Client: A leucine sits at the start of a helix on my target, an HTH hxlR-type domain-containing protein from Acinetobacter, and my antibody Fv is modelled against it.

The target sequence is: MSKNYQKLEDVIGCKWSVSVLLAVATGINRPGMLEKHIDGISTKVLSERLRKLTVYGLLDKHSFAEIPPRTEYTLTLLGKKLISIIQQIHELDANSTDIH

The starting design is: VH: EVKLHQSGAELVNPGASVKISCKAPGYDLDDYDLEWVKQRPGHGLEWIGEIGVDYSLTNYNEKFKDKATFTADTSSNTAYMQLSSLTSDDSAVYYCAKREPSYWGQGTTVTVSS VL: DIELTQSPSSMYASLGERVTITCKASQDIYNQLNWFQQKPGKSPKTLIYHAKYLKDGVPSRFSGSGSGQDYSLIISSLEFEDMGIYYCLQNYIELLTFGGGTKLELK

Predicted starting complex, target first:
């Protein structure tokens, strides 16, 4: 199993990582806003997930020299592709009760 | 200030191919996704597609999937777009751009002779 | 496919005038919208990214607003150097599309 596949598997299997990606995809791109939007996530977990998703190449981090400093995240091409896959998984799950 | 540098203007025959280069001195190709854009005279901007070099990912506009091919050479830190089977409709200025895009190349004019 | 409809396609405005250019998306694009300026013979120059954030070096008279499907570029007080064509771009999932452009000319 490749190292890149293991990274993607790690993300898909983690509800907090998926929640962060989906929130960024909807334009919620600041750490403080993400913490408020994702019910039950701690500051420590959010910070760790944002760092991991950036290292995995799914997010880009943007720092703005303002007072106070502002940090924002956006999806990379890989991040956009993974979001599309995650949405297909959610559609598959939503349709599972229609089996006859 | 980041500037993308593209190869020079091309005058080519119908049916030929052309390869346009793009690089950003001081920045690795692996650090960003690159967009390719077409602009014909008197027309707006058209997105051709994008390449993510780190994972060897490409994403093409359906209109251009049989026209354009994206490659990259990490040893020369250069991205390329090849246009094939050129017709007069392919005469345009072509841009590379990066970061959604926040920075644009200077453009490469391709003229397909009739 | 996500379509962007820019309005107006062209306009005349006077120096010092407040100018508003709109971009309507065919679906929700979650603020994944950029604004560009292009002068004749030049490459596009990014003004605004993510609907409202001003790119470094862009004058503060430019601002962006909107959400969902409806977005605007605003020039608070038009200057001579602001003449040109303005484009919006959506970069929401998979496909990127440009608006048709708005040509801004001095009255």
């Amino acid at each position: 199993m490749s190292k890149n596949y293991q990274k993607l598997e790690d993300v898909i299997g983690c509800k907090w990582s998926v929640s962060v990606l989906l929130a960024v995809a909807t334009g919620i791109n600041r750490p403080g806003m993400l913490e408020k939007h994702i019910d039950g996530i701690s500051t420590k977990v959010l910070s760790e997930r944002l760092r991991k998703l950036t290292v995995y190449g799914l997010l880009d981090k943007h720092s703005f020299a303002e007072i106070p400093p502002r940090t924002e995240y956006t999806l990379t091409l890989l991040g956009k592709k993974l979001i599309s896959i995650i949405q297909q998984i959610h559609e598959l799950d939503a349709n599972s009760t229609d089996i006859h | 200030e980041v500037k993308l540098h593209q190869s020079g203007a091309e005058l080519v025959n119908p049916g030929a191919s052309v390869k346009i280069s793009c690089k950003a001195p001081g920045y690795d190709l692996d650090d960003y996704d690159l967009e390719w854009v077409k602009q014909r005279p008197g027309h707006g901007l058209e997105w051709i597609g994008e390449i993510g070099v780190d994972y060897s990912l490409t994403n093409y506009n359906e209109k251009f999937k049989d026209k354009a091919t994206f490659t990259a050479d990490t040893s020369s830190n250069t991205a390329y777009m090849q246009l094939s089977s050129l017709t007069s409709d392919d005469s345009a200025v072509y841009y590379c751009a990066k970061r959604e895009p926040s920075y644009w190349g200077q453009g490469t004019t391709v003229t397909v002779s009739s | 496919d996500i379509e962007l409809t820019q309005s107006p396609s062209s306009m005349y405005a006077s120096l010092g005038e407040r100018v508003t250019i709109t971009c309507k998306a065919s679906q929700d694009i979650y603020n994944q919208l950029n604004w560009f300026q292009q002068k004749p013979g030049k490459s596009p120059k990014t003004l605004i990214y993510h609907a409202k954030y001003l790119k470094d070096g862009v004058p503060s008279r430019f601002s962006g607003s909107g959400s969902g499907q409806d977005y605007s570029l605003i020039i608070s007080s038009l200057e001579f150097e602001d003449m040109g064509i303005y484009y919006c771009l959506q970069n929401y999932i998979e496909l990127l599309t440009f608006g048709g452009g708005t040509k801004l000319e001095l009255k």

Consultant: That is Leu77, whose backbone hydrogen-bonds to H:Asp33. H: and L: mark the antibody's heavy and light chains, each numbered sequentially, and unprefixed residues are the target's. The structures, and every verdict on whether a change helps, harms or spares binding, are computed rather than measured.

Client: The first step is H:L57Q, in CDR-H2. What happens?

Consultant: It is expected to be a weaker binder. H:Leu57 lies against Leu78, and polar glutamine probably suits that greasy neighbour less well. The variant has no reliable pose, so its new contacts are unknown.

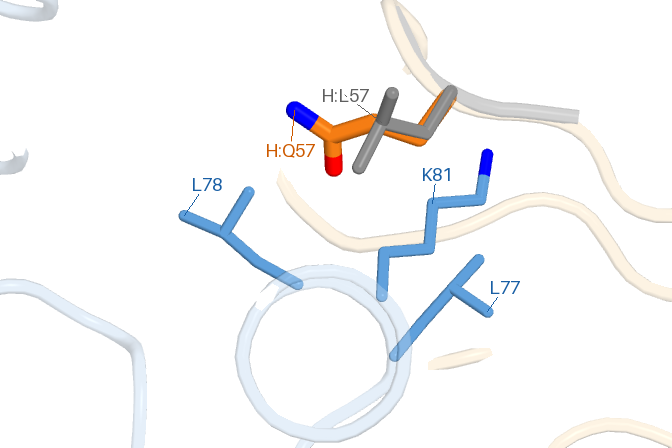
H:L57Q near Leu77, Leu78 and Lys81, with the old side chain gray, the new one orange and target residues blue. Only one of the repeated predictions is pictured each time, with dashes for its possible hydrogen bonds; the text follows the consensus of the predictions, so the two can differ.

Client: What about H:L57I+H:T58I+L:Y53R?

Consultant: This comes out behind in the prediction. Beforehand, H:Leu57 meets Leu78, H:Thr58 grazes Lys81, and L:Tyr53 in CDR-L2 rests on Arg70. Isoleucine branches closer to the backbone than leucine and may fit differently, but with no dependable pose and three changes, none can be singled out.

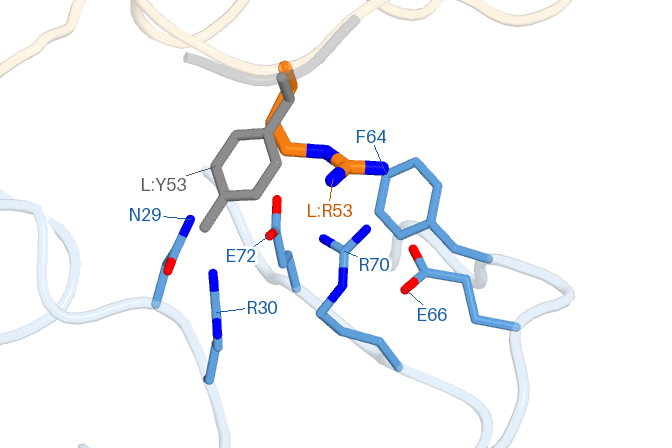
L:Y53R with Asn29, Arg30, Phe64, Arg70 and Glu72.

Client: And H:E50R+H:G52E+H:R99Q?

Consultant: Computed binding goes down, and the placement becomes uncertain. In CDR-H2, H:Glu50 sits against Leu77 and H:Gly52 just reaches it, while H:Arg99 in CDR-H3 has no steady partner. Reversing a charge and adding bulk beside Leu77 could each be disruptive.

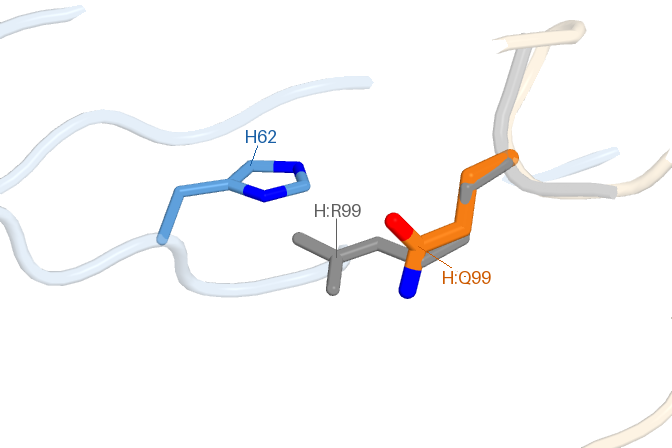
H:R99Q near His62, overlaid on the earlier design's pose.

Client: How does H:D33T, in CDR-H1, fare?

Consultant: It is expected to reduce affinity, with no trustworthy pose. Aspartate is well suited to accepting a hydrogen bond from the exposed backbone at a helix's start, as at Leu77. Neutral, shorter-reaching threonine may be unable to reproduce that.

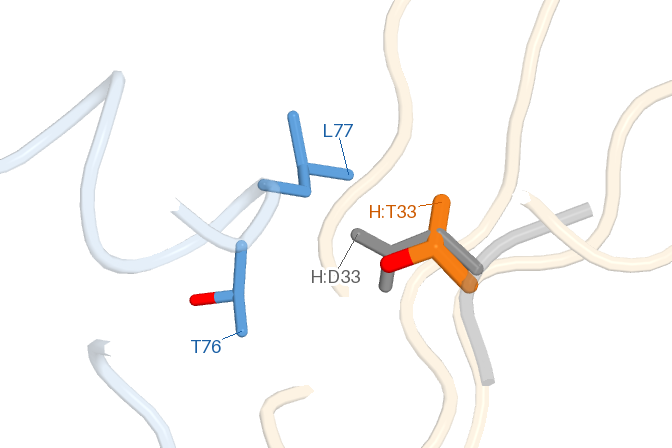
H:D33T beside Thr76 and Leu77.

Client: Next is H:Y55P+H:L57V+L:Y49R.

Consultant: The prediction puts it behind and cannot place it reliably. H:Tyr55 in CDR-H2 covers Asn4 and Leu78 and hydrogen-bonds to the Tyr56 backbone, which proline's side chain cannot do. Valine offers Leu78 less surface, and the framework residue L:Tyr49 gives up the ring that lay on Phe64. Any of these could contribute.

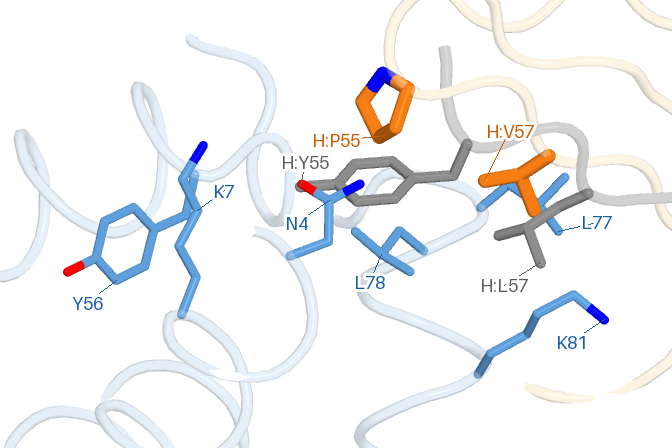
H:Y55P and H:L57V near Asn4, Tyr56, Leu77, Leu78 and Lys81.

Client: What does L:Y30L do in CDR-L1?

Consultant: Computed binding holds about level, so the starting design remains the current lead. The tyrosine leans on Thr26, the leucine on Gly27. Elsewhere, H:Glu50 gains a salt bridge with Lys80, and the H:Thr58 backbone a hydrogen bond to Lys81, without net benefit. A ring seems optional here.

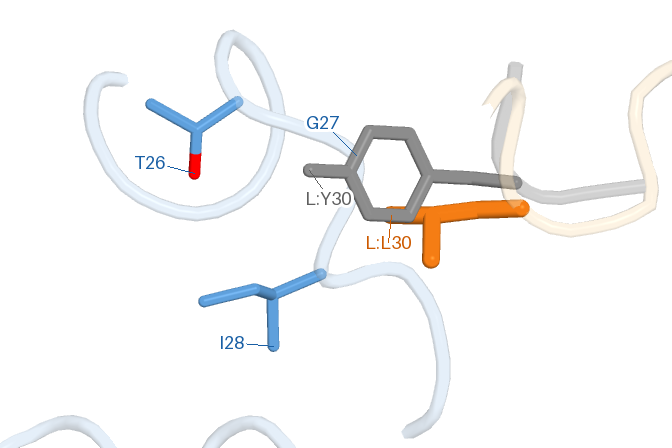
L:Y30L near Thr26 and Gly27, with the old binder overlaid on the new pose.

Client: And L:Q32L, in the same loop?

Consultant: That is expected to be a stronger binder, and it becomes the current lead. The glutamine has no steady contact, whereas leucine brushes Asn29 and Thr74, and L:Tyr92 settles against Thr26. A nonpolar side chain may help the light chain seat itself, though such light contacts explain the gain only partly.

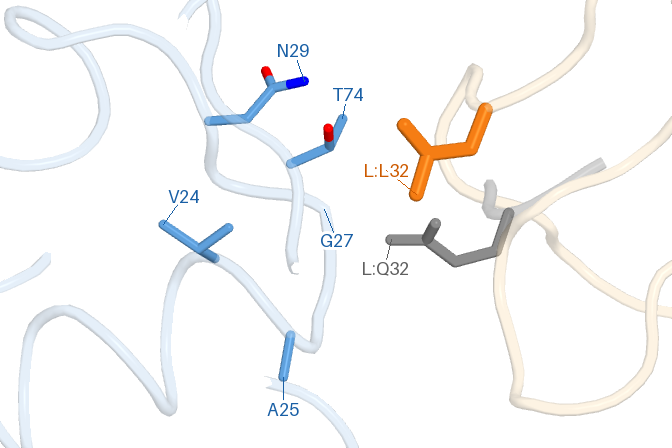
L:Q32L near Ala25, Gly27, Asn29 and Thr74.

Client: What if L:Y53R is added by itself?

Consultant: Predicted affinity is essentially unchanged, so it is not kept. In the current lead, the tyrosine lies on Phe64, Arg70 and Glu72 and hydrogen-bonds to Glu72. Arginine keeps that packing and forms a salt bridge with Glu72, but brings positive charge near Arg30 and Arg70, so attraction and repulsion may cancel. L:His50 gains contact with Thr74, while L:Tyr30 leaves Gly27 and L:Tyr92 leaves Thr26.

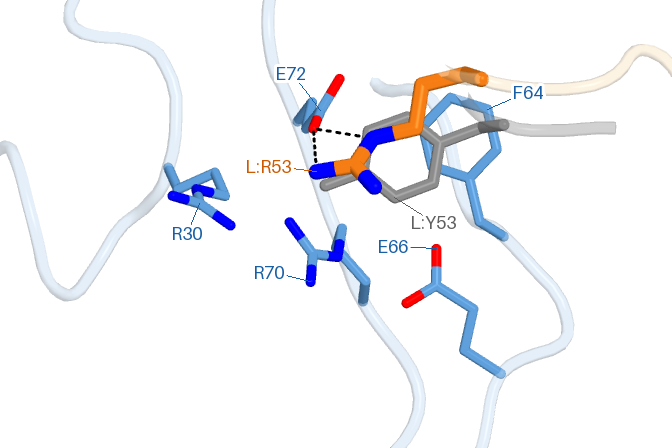
L:Y53R with Arg30, Phe64, Arg70 and Glu72.

Client: How about H:E100N+L:K52D+L:Y53R?

Consultant: This comes out far ahead in the prediction, and all three changes enter the current lead. H:Glu100 in CDR-H3 hydrogen-bonds to His62 and Thr74 but sits near the similarly charged Asp60. Asparagine removes that charge and only skims His62 and Thr74. L:Arg53 now lies along Arg30, hydrogen-bonds to Asn29 and forms a salt bridge with Glu72. L:Tyr49 trades Phe64 for a hydrogen bond to Glu72, and L:Leu32 settles on Gly27.

Neither lysine nor aspartate at light position 52 makes steady contact, although the acid may make arginine easier to accommodate near Arg30. Since L:Y53R alone made no difference, the gain appears to need one or both companions.

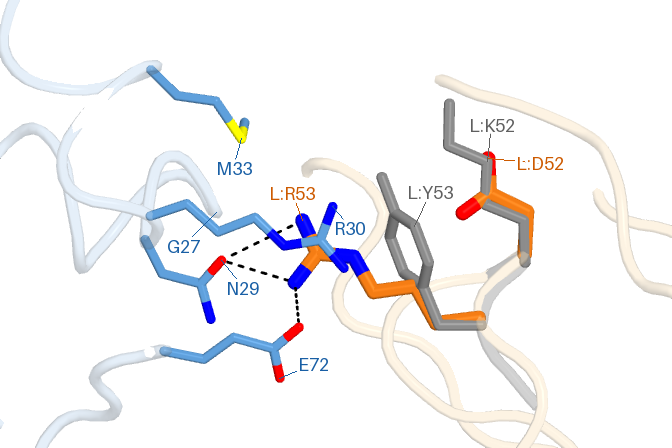
L:Y53R and L:K52D near Asn29, Arg30 and Glu72, with the old binder overlaid on the new pose.

Client: What follows from H:D30T, in CDR-H1?

Consultant: Computed binding stays about the same, and the current lead stands. Neither side chain engages the target steadily. H:Asn100 gains a hydrogen bond to Thr74 as H:Arg99 loses one to the Leu75 backbone.

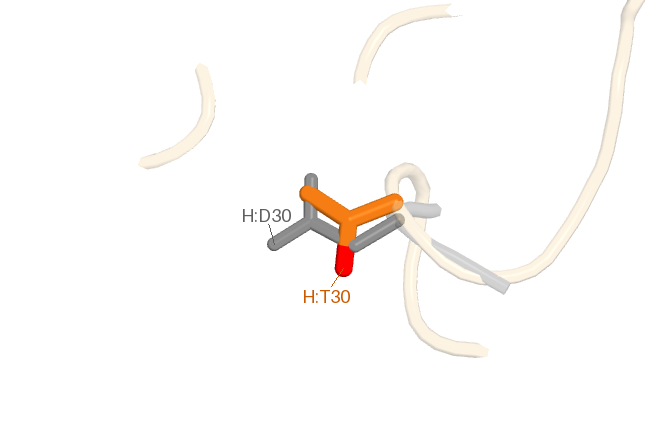
H:D30T, with no target residue close enough to draw.

Client: And H:S56G, in CDR-H2?

Consultant: It finishes roughly level in the prediction and is left out. Unlike its neighbours, this position has no steady target contact, before or after. A backbone hydrogen bond from L:Asn91 to Lys80 appears, and that from H:Thr58 to Lys81 disappears.

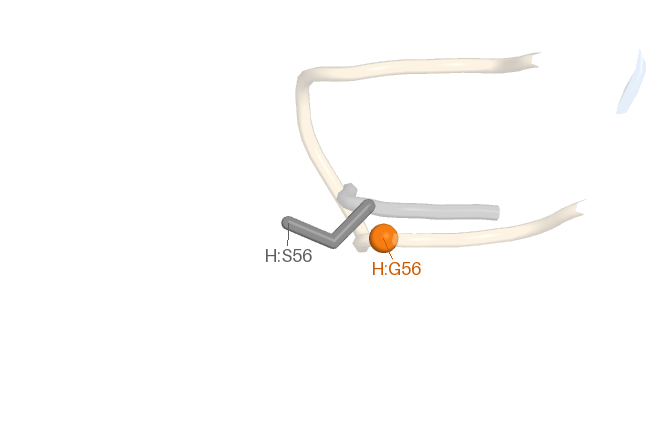
H:S56G, with no target residue within drawing range.

Client: What about H:G52D?

Consultant: It is expected to be a much weaker binder, with no credible pose. Glycine just touches Leu77, so aspartate probably forces bulk and charge into a tight, nonpolar spot. The earlier loss with glutamate here agrees, although that variant carried other changes.

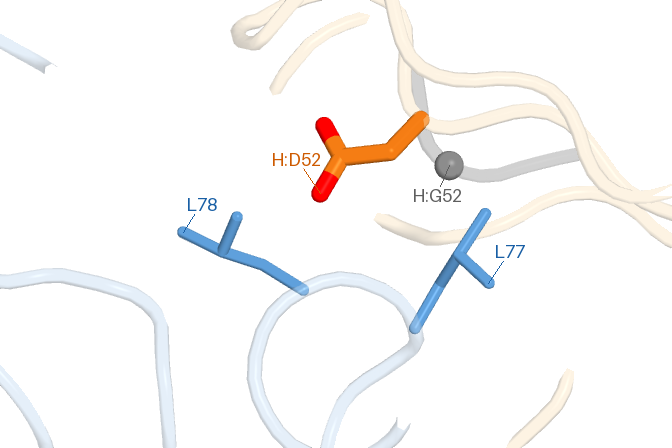
H:G52D beside Leu77 and Leu78.

Client: Now L:R53S.

Consultant: Computed binding goes down sharply. Serine hydrogen-bonds to Glu72 and touches Phe64, but loses the salt bridge and the contacts with Asn29 and Arg30. L:Tyr49 and L:His50 also lose their hydrogen bonds to Glu72 and the Gly27 backbone, and new ones from H:Asn100 do not compensate. In this setting, arginine's length and charge seem to organise the whole patch.

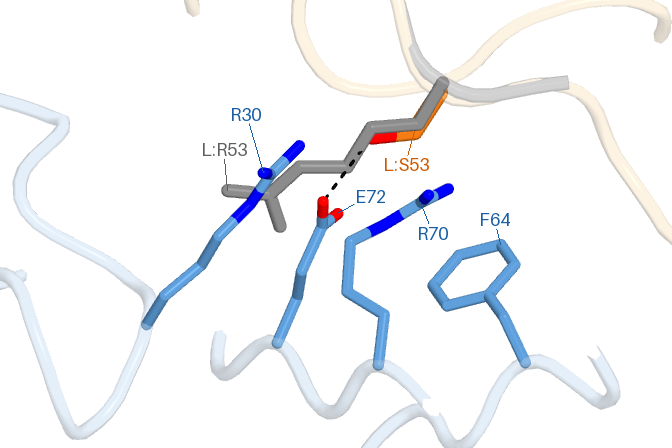
L:R53S with Arg30, Phe64, Arg70 and Glu72, the old binder overlaid on the new pose.

Client: How does H:S56G+L:E94D+L:L96Y compare?

Consultant: Affinity is expected to stay similar, so nothing is carried forward. In CDR-L3, either acid at position 94 only grazes Lys80, while tyrosine at 96 turns leucine's faint contact with Lys80 into a hydrogen bond. The glycine remains without a partner. H:Leu57 loses Lys81 and H:Arg99 loses its bond to Leu75, perhaps offsetting the addition.

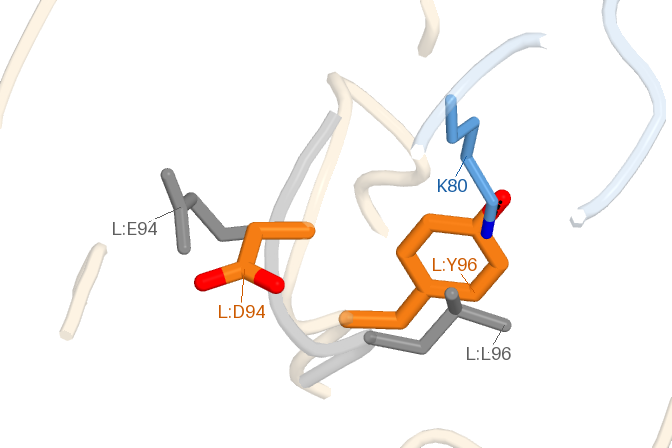
L:E94D and L:L96Y beside Lys80.

Client: And H:N59F+L:Y30I+L:L96P?

Consultant: That falls far behind in the prediction, and no pose is convincing. H:Asn59 in CDR-H2 lightly touches Leu77 and Lys81, L:Tyr30 rests on Thr26, and L:Leu96 skims Lys80. Phenylalanine might crowd the helix, isoleucine might fit poorly, or proline might distort CDR-L3; this step cannot separate them.

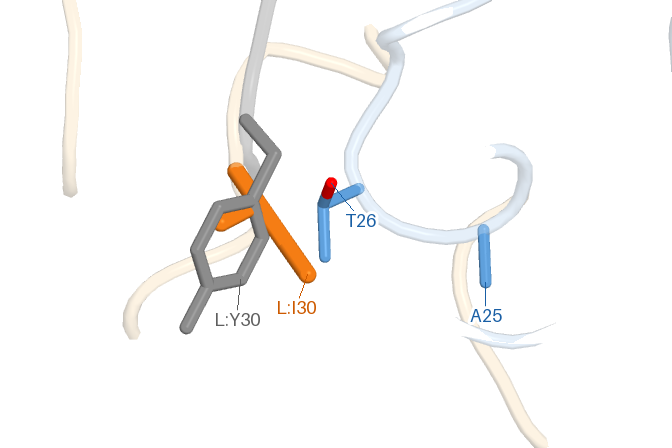
L:Y30I near Ala25 and Thr26.

Client: What about H:R99Q+H:N100Y+L:I93T?

Consultant: Computed binding hardly moves, and the current lead is retained. Glutamine gives up arginine's bond to the Leu75 backbone but also removes a positive charge near Lys80. Tyrosine spreads over His62, Phe64 and Thr74, more than asparagine covers. In CDR-L3, isoleucine's light contacts with Lys80, Ile83 and Gln87 give way to a hydrogen bond from threonine's backbone to Lys80. These trades may balance.

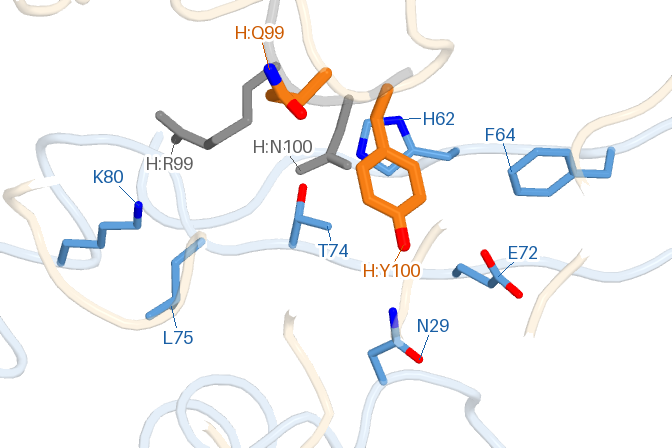
H:N100Y and H:R99Q near His62, Phe64, Thr74, Leu75 and Lys80.

Client: And the framework change L:Y49K?

Consultant: It is expected to reduce affinity greatly. Tyrosine lies against Glu72 and hydrogen-bonds to it. Lysine, despite its complementary charge, bonds to His62 instead, and the pose shifts. H:Tyr55, H:Thr58 and H:Arg99 lose their hydrogen bonds, and L:Arg53 comes near Arg70. The ring probably helps position the whole antibody.

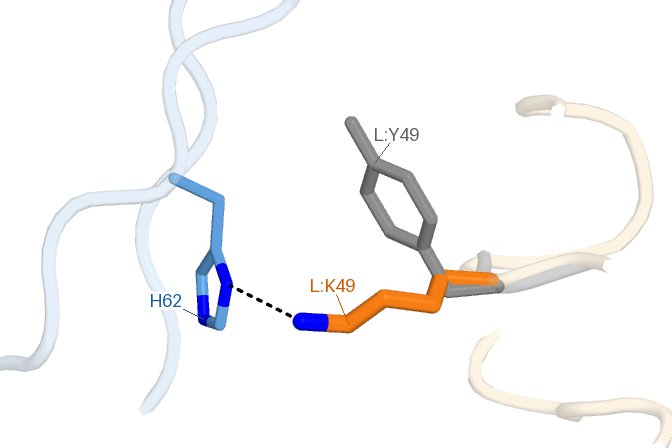
L:Y49K beside His62, with the old binder overlaid on the new pose.

Client: Which design is best overall?

Consultant: The one carrying L:Q32L+H:E100N+L:K52D+L:Y53R. It is predicted to bind far better than the start, with moderate confidence in its interface.

Its sequence is: VH: EVKLHQSGAELVNPGASVKISCKAPGYDLDDYDLEWVKQRPGHGLEWIGEIGVDYSLTNYNEKFKDKATFTADTSSNTAYMQLSSLTSDDSAVYYCAKRNPSYWGQGTTVTVSS VL: DIELTQSPSSMYASLGERVTITCKASQDIYNLLNWFQQKPGKSPKTLIYHADRLKDGVPSRFSGSGSGQDYSLIISSLEFEDMGIYYCLQNYIELLTFGGGTKLELK

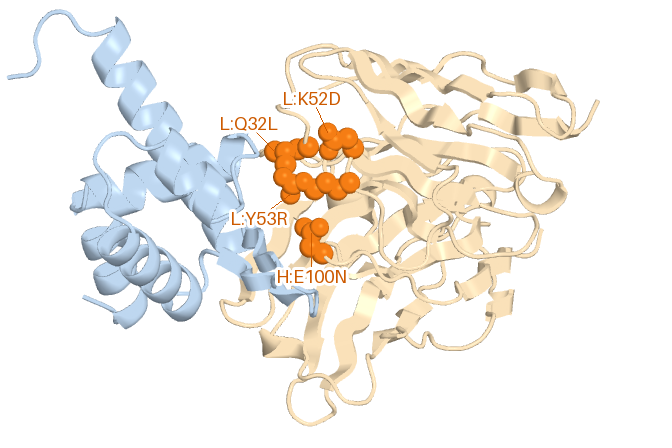
The final complex, with the target pale blue, the binder pale orange and side chains that differ from the start as orange spheres.

Client: So what does this target want from a binder?

Consultant: Around Leu77 and Leu78, the predictions favor a hydrogen-bond acceptor at H:Asp33, a tiny H:Gly52 and nonpolar contact from H:Leu57. H:Tyr55 and H:Glu50, which pairs with Lys80, also carry the modelled interface, though neither was changed alone. Near Gly27, they favor nonpolar L:Leu32. At Glu72, they favor the ring and hydroxyl of L:Tyr49 and the long, positive L:Arg53, the latter in company with acidic L:Asp52 and neutral H:Asn100.

They argue against bulk or charge at heavy position 52, threonine at heavy 33, glutamine at heavy 57, lysine at light 49 and serine at light 53. Heavy positions 30 and 56 look tolerant, and an extra hydrogen bond to Lys80 does not guarantee a predicted gain.